# Substitutions in a minibinder against the thioesterase YigI

The binder covers a mostly helical surface of YigI, a medium/long-chain acyl-CoA thioesterase from Gammaproteobacteria, where aliphatic and aromatic side chains lie alongside several charged ones. The 68-residue minibinder meets it mainly through its first and third helices. All structures and outcomes here are computed, not measured.

Target sequence: MSEVDEFLPEIRQAVIDFMNRVPFNKLVGFTLTEITPDKVCLTLPMRPDLVGNFITGILHGGVISSMIDVAGGAMSLVGAFRNLEHLPLEERVLRLSKIGTIDLRIDYLRPGRGERFDVTATLLRAGNKVAVTRAEFFNDQGELCAVGTGTYLCG

Starting binder: SEDDIDYLMYGYFSKWGMLTEQILTTKSKKKKQELKERIERLIKKLRKKSKLAADILMDIYEKVMAKQ

Modelled complex:
């Protein structure tokens, strides 16, 4: 089994900088705070524009699902990068270009209440063509608000 | 696939990242210069498709190189 490569600090920061400039991520307001061979972390400061149920003032479920999807997609990219290291560079680029969500299942466990939210995604399975991820979504009090399992095309 | 929207970003970004990592780890000045030229051509090609993506990658590349 191939050893997991660590990102150079400069490359890790560059990925973070890039992800934080993606228009959708800026629109919602979340940022990538950590990307390692083992996990991806995103954070989101709460603001009024993110309220879903405006009677209760809780975070929109679509914001939660979007963050889980982005975190899982990024985690799948890391997994695919490691699984494809034996291929020529151009073929790896082509395969990584094809990463996309196949399926996403989310269980909403608690209302999204807090001043900040965090999601952590980990890789459950890294296949040659399909990656499976788990994501856990927390508020700033450490309460688990949602969990997700994602299936991603990765080659 | 609905997620094909990200193909441009992930493809160019992946190649950019792999080339940049090679620049950071290669000791040969000659190979480093060759790789830098490849990155510049990559970004120039990307710019024909998206000025925003090209500007982002160029800015990040310059920050990475400034720290070397």
């Amino acid at each position: 089994m191939s050893e997991v490569d660590e990102f150079l600090p400069e490359i890790r920061q560059a990925v973070i900088d890039f992800m934080n400039r993606v228009p959708f991520n800026k629109l919602v307001g979340f940022t990538l705070t950590e990307i390692t061979p083992d996990k991806v972390c995103l954070t989101l400061p709460m603001r009024p524009d993110l309220v879903g149920n405006f009677i209760t003032g809780i975070l929109h479920g679509g914001v939660i699902s979007s963050m889980i999807d982005v975190a899982g997609g990024a985690m799948s990219l890391v997994g695919a990068f490691r699984n494809l290291e034996h291929l020529p560079l151009e073929e790896r680029v082509l395969r990584l270009s094809k990463i996309g969500t196949i399926d996403l299942r989310i269980d909403y466990l608690r209302p999204g209440r807090g001043e900040r939210f965090d999601v952590t995604a980990t890789l459950l399975r890294a296949g040659n063509k399909v990656a499976v991820t788990r994501a856990e979504f927390f508020n700033d009090q450490g309460e688990l608000c949602a969990v997700g399992t994602g299936t991603y095309l990765c080659g | 696939s609905e997620d094909d929207i990200d193909y441009l970003m992930y493809g160019y970004f992946s190649k950019w990242g792999m080339l940049t990592e090679q620049i950071l780890t290669t000791k040969s000045k000659k190979k480093k210069q060759e790789l830098k030229e490849r990155i510049e051509r990559l970004i120039k090609k990307l710019r024909k498709k998206s000025k925003l993506a090209a500007d982002i990658l160029m800015d990040i590349y310059e920050k990475v190189m400034a720290k070397q």

Each round makes substitutions in the parent, meaning the best binder so far.

## Round 1: Gly17→Ala + Ile56→Phe

The Gly17→Ala + Ile56→Phe variant is predicted to lose much of its affinity. In the parent, Gly17 in helix 1 grazes target Ile11, while Ile56 in helix 3 rests against target Phe18 and Arg21. A ring at 56 may crowd those neighbors, but the variant cannot be placed reliably, and neither substitution is isolated. The parent stays.

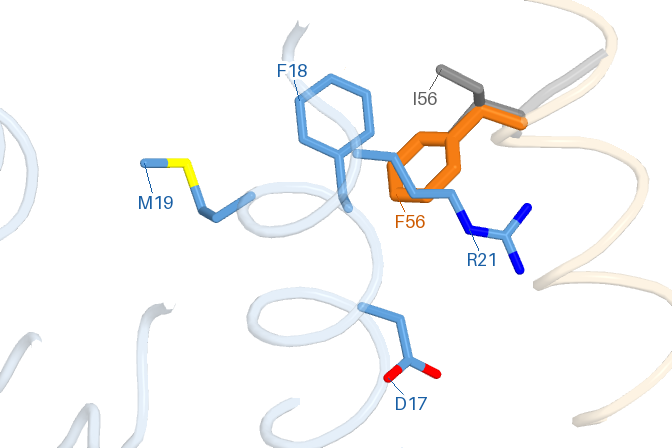
Ile56→Phe overlaid on the parent's pose near target Asp17, Phe18, Met19 and Arg21, with the old side chain gray, the new one orange and target residues blue. Here and below, any dashes link polar atoms that lie close in one sampled model; the text goes by what most predictions agree on, which may be fewer bonds.

## Round 2: Met9→His

When Met9→His enters the parent, predicted binding declines, so it is dropped. Binder Met9, in helix 1, lies against target Phe18. The variant's pose is uncertain, but a flexible, nonpolar methionine plausibly suits that ring better than a polar imidazole.

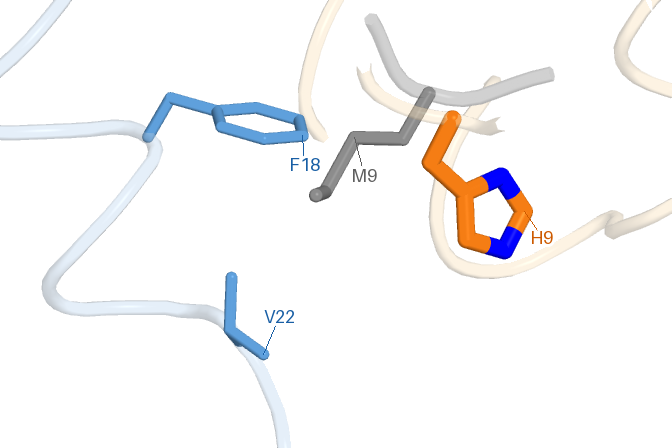
Met9→His beside target Phe18 and Val22.

## Round 3: Tyr7→Asp + Gly11→Phe

Tyr7→Asp + Gly11→Phe is expected to weaken binding and is not kept. The parent's loop residue Tyr7 brushes target Ser97 and Ile99, and its Gly11 in helix 1 just reaches target Val93 and Ser97. Either the new charge or the added bulk could be responsible, and no dependable pose emerges to distinguish them.

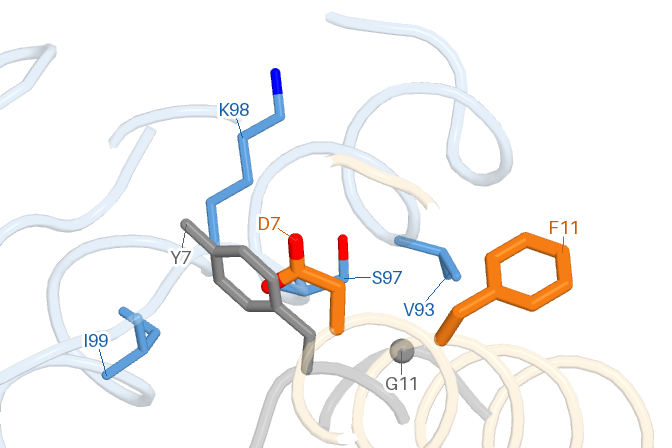
Tyr7→Asp + Gly11→Phe with target Val93, Ser97, Lys98 and Ile99.

## Round 4: Ile56→Glu

In the modelled complex, the Ile56→Glu variant binds far less favorably than the parent and is set aside. Glutamate could in principle pair with target Arg21, but no convincing arrangement appears. Isoleucine's nonpolar packing against target Phe18 and Arg21 is probably worth more here than a possible charge pair.

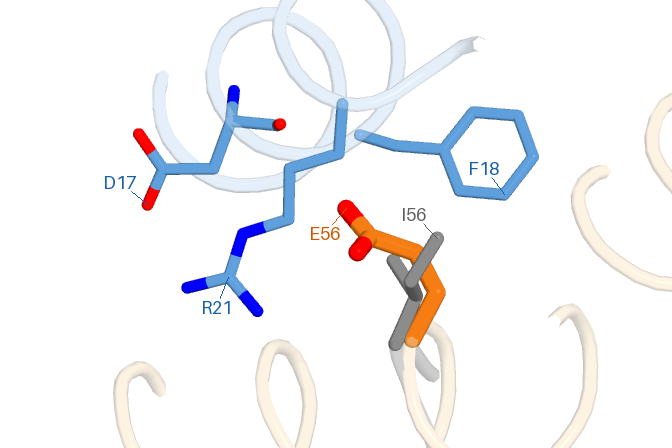
Ile56→Glu overlaid on the parent's pose near target Asp17, Phe18 and Arg21.

## Round 5: Leu24→Val + Gln68→His

The Leu24→Val + Gln68→His variant loses predicted affinity, and the parent stands. Binder Leu24 in helix 1 contacts target Leu8, Glu10 and Ile11, whereas the binder's terminal Gln68 only skims that glutamate. I suspect valine is too short to cover the same patch, though the substitutions come together and the new contacts are unresolved.

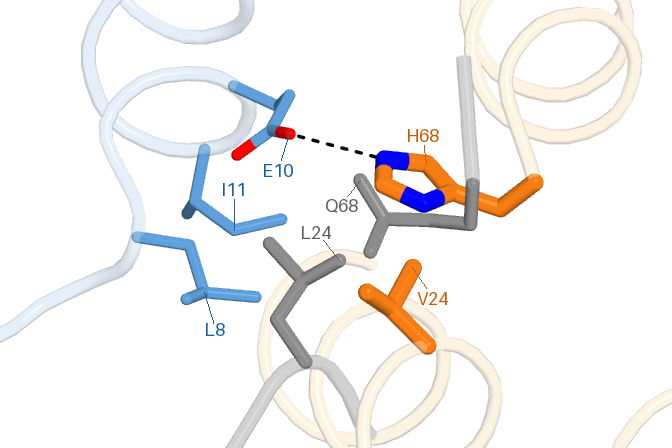
Leu24→Val + Gln68→His with target Leu8, Glu10 and Ile11.

## Round 6: Tyr7→Gln + Met9→Phe

With Tyr7→Gln + Met9→Phe, computed binding declines, and neither is retained. The pair replaces the binder's light contact with target Ser97 and Ile99 and its methionine against target Phe18. The variant has no reliable pose. Both rings tried at position 9 accompany losses, hinting that flexibility matters, although glutamine may contribute here.

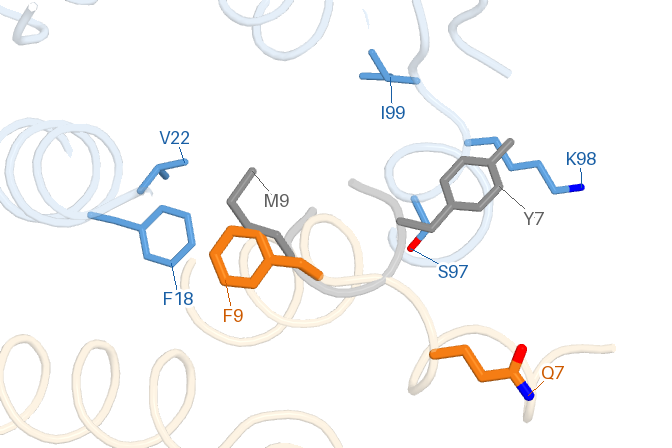
Tyr7→Gln + Met9→Phe overlaid on the parent's pose near target Phe18, Val22, Ser97 and Ile99.

## Round 7: Ser14→Phe + Trp16→Phe

The prediction is that Ser14→Phe + Trp16→Phe weakens binding, so the parent stays. In helix 1, binder Ser14 meets target Leu96 and binder Trp16 covers target Ala14. Phenylalanine might be too bulky at the first site or too small at the second; the uncertain pose leaves both possibilities open.

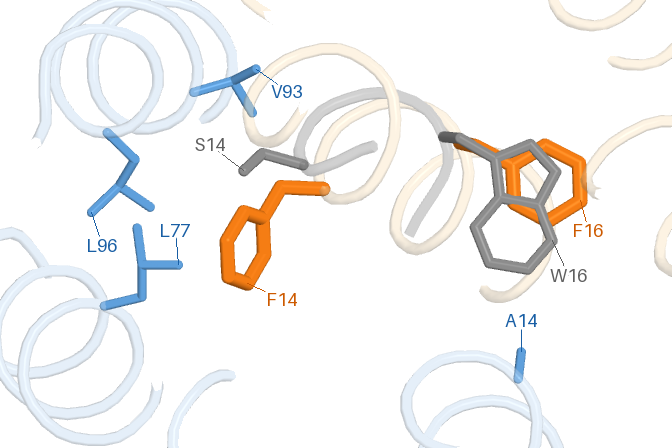
Ser14→Phe + Trp16→Phe with target Ala14, Leu77, Val93 and Leu96.

## Round 8: Asp3→Asn

The Asp3→Asn variant is modelled to bind less favorably than the parent and is discarded. Binder Asp3 sits in a loop, scarcely touching target Thr101. Asparagine removes the charge while keeping the size. The variant cannot be positioned with confidence, and so faint a contact does not explain the loss.

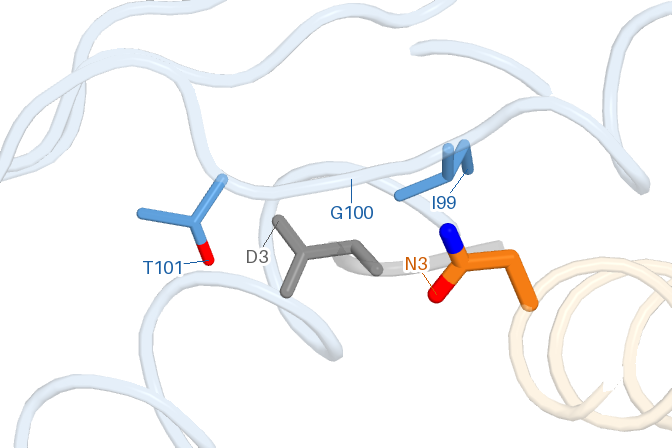
Asp3→Asn overlaid on the parent's pose near target Ile99, Gly100 and Thr101.

## Round 9: Gly17→Leu

The Gly17→Leu variant gains a great deal of predicted affinity and becomes the parent. Where glycine hardly reaches target Ile11, leucine packs against target Ile11, Val15 and Phe81. It probably fills a hydrophobic gap, and may also steady helix 1.

Elsewhere, binder Tyr10, Lys15 and Gln22 gain contacts with target Ile99, Ser97 and Leu89, respectively. Binder Lys15 loses its salt bridge to target Glu90, and binder Ile56 leaves target Phe18. With room for leucine at 17, Ile56→Phe looks the likelier cause of the loss in round 1.

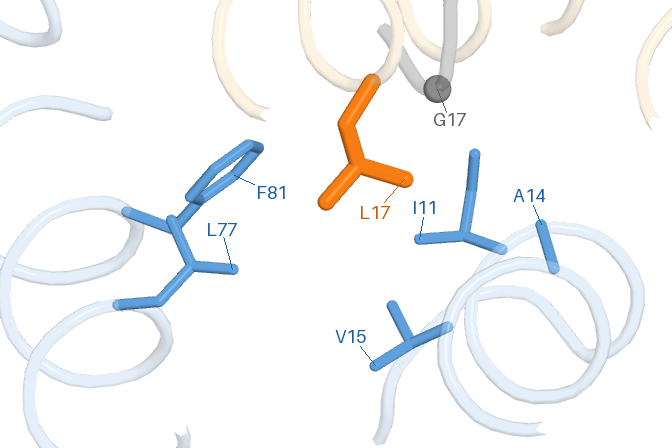
Gly17→Leu among target Ile11, Ala14, Val15, Leu77 and Phe81.

## Round 10: Phe13→Lys

When Phe13→Lys is introduced, predicted binding falls sharply, so phenylalanine stays. In the parent, this helix 1 ring nestles against target Val15, Phe18 and Leu77. Lysine gives no trustworthy pose, probably because it removes broad packing and brings a charge into a nonpolar patch.

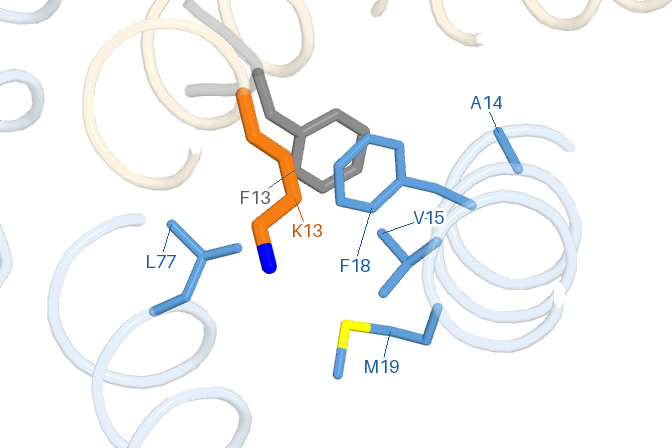
Phe13→Lys among target Ala14, Val15, Phe18, Met19 and Leu77.

## Round 11: Arg38→Tyr

Arg38→Tyr is expected to leave binding about unchanged and is not carried forward. Binder Arg38 in helix 2 forms a salt bridge with target Glu90, while tyrosine finds no consistent partner. Binder Ile56 regains target Phe18, and binder Gln22 loses target Leu89. The bridge seems dispensable, perhaps because water competes for both charges.

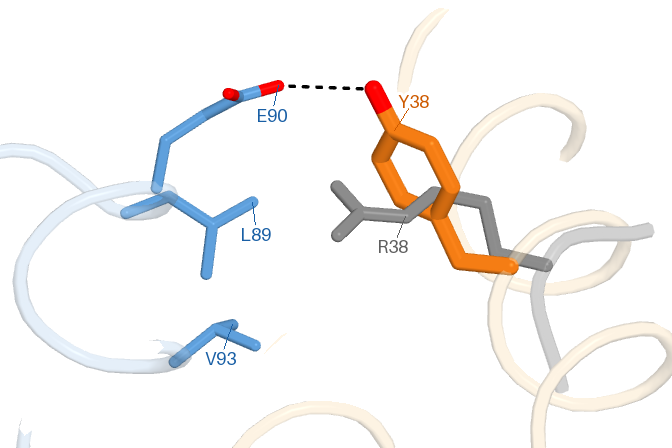
Arg38→Tyr with target Leu89, Glu90 and Val93.

## Round 12: Phe13→Thr + Leu24→Asp

In the computed complex, Phe13→Thr + Leu24→Asp binds far less favorably than the parent and is dropped. Threonine offers less surface to target Val15, Phe18 and Leu77. Aspartate would put a negative charge beside target Leu8, Ile11 and the like-charged Glu10. Either could hurt, consistent with earlier losses involving these positions, but the variant's placement is unresolved.

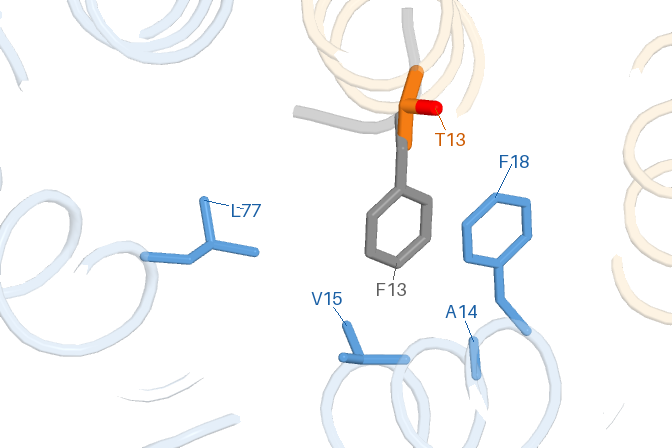
Phe13→Thr with target Ala14, Val15, Phe18 and Leu77.

## Round 13: Asp6→Ile

The Asp6→Ile variant suffers a large loss of predicted affinity and is not kept. The binder's loop residue Asp6 only grazes target Ile99, and isoleucine makes no lasting contact. Binder Tyr7 gains target Ser97 and Lys98, while binder Phe13, Lys15 and Leu52 lose target Leu77, Ser97 and Pro23, respectively. These shifts do not clearly explain so large a drop; aspartate may help stabilize the start of helix 1.

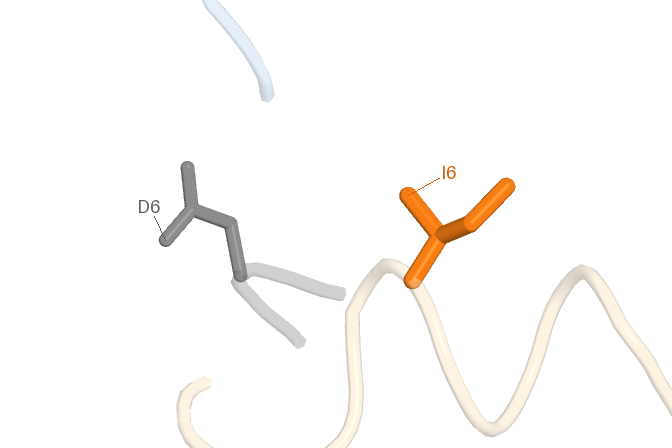
Asp6→Ile with the parent overlaid on the variant's pose and no target residue close enough to draw.

## Round 14: Ser14→Leu + Thr20→Leu

With Ser14→Leu + Thr20→Leu, predicted binding improves, and both pass into the new parent. Binder Leu14 keeps serine's contact with target Leu96 and adds target Leu77. Binder Leu20, also in helix 1, sits against target Ile11 as threonine does. More nonpolar surface and better helix formation are plausible reasons, but neither substitution can be credited alone.

Binder Lys15 trades target Ser97 for its salt bridge to target Glu90, and binder Val64 gains target Glu10. Binder Phe13 and Leu17 lose target Leu77 and Phe81, respectively.

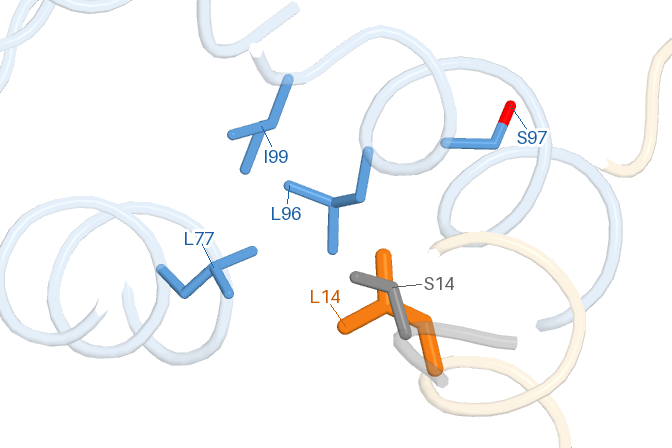
Ser14→Leu with target Leu77, Leu96, Ser97 and Ile99.

## Round 15: Asp59→Arg

Asp59→Arg is expected to weaken binding, so aspartate stays. In helix 3, binder Asp59 forms a salt bridge with target Arg21. Arginine instead puts two positive charges together, the likely cause of the loss. Binder Arg38 and Val64 also lose target Glu90 and Glu10, while binder Tyr7 and Leu8 gain target Leu94 and Ser97.

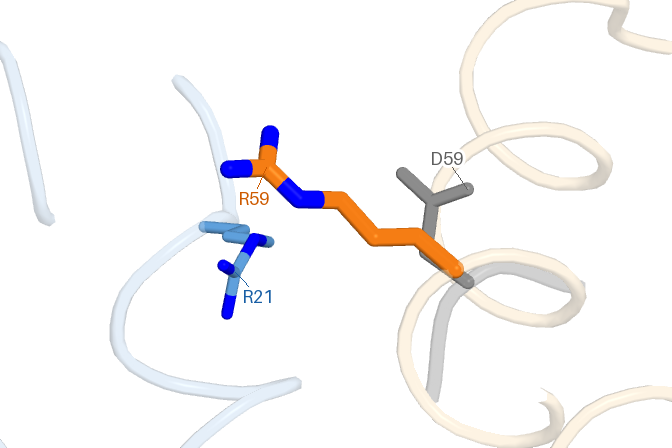
Asp59→Arg beside target Arg21.

## Round 16: Met18→Leu

The Met18→Leu variant is modelled to bind about as favorably as the parent, which is retained. Both side chains reach from helix 1 to target Phe81, Leu89, Arg92 and Val93, suggesting that either nonpolar shape fits. Binder Leu17 regains target Phe81, while binder Lys15 loses its bridge to target Glu90.

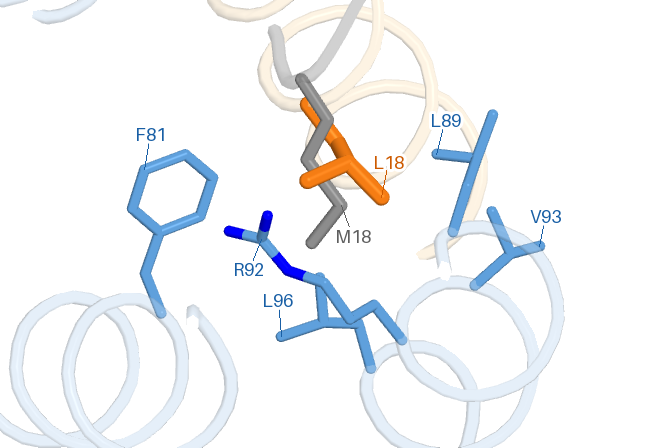
Met18→Leu among target Phe81, Leu89, Arg92, Val93 and Leu96.

## The best design and what YigI wants

The best design carries Gly17→Leu + Ser14→Leu + Thr20→Leu and is predicted to bind far better than the start, with a confidently modelled interface.

Final binder: SEDDIDYLMYGYFLKWLMLLEQILTTKSKKKKQELKERIERLIKKLRKKSKLAADILMDIYEKVMAKQ

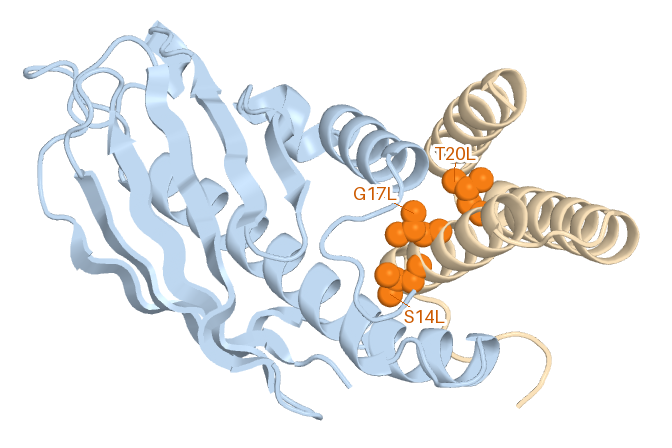
The final complex, with the target pale blue, the binder pale orange and side chains that differ from the start as orange spheres.

The predictions favor a continuous hydrophobic face on binder helix 1. The clearest evidence is for leucine at 17, against target Ile11 and Val15, and phenylalanine at 13, against target Val15 and Phe18. Leucines at 14 and 20 help as a pair, and position 18 accepts methionine or leucine. Binder Met9 is worth keeping, as is probably Leu24, which is only changed alongside other positions.

On helix 3, the predictions favor isoleucine at 56 and an acidic side chain at 59, both facing target Arg21. Salt bridges to target Glu90 appear more negotiable.

They disfavor charges at binder positions 13 and 56 and a positive charge at 59. They also argue for keeping binder Asp3 and Asp6, whose replacement costs predicted affinity even though they hardly touch the target.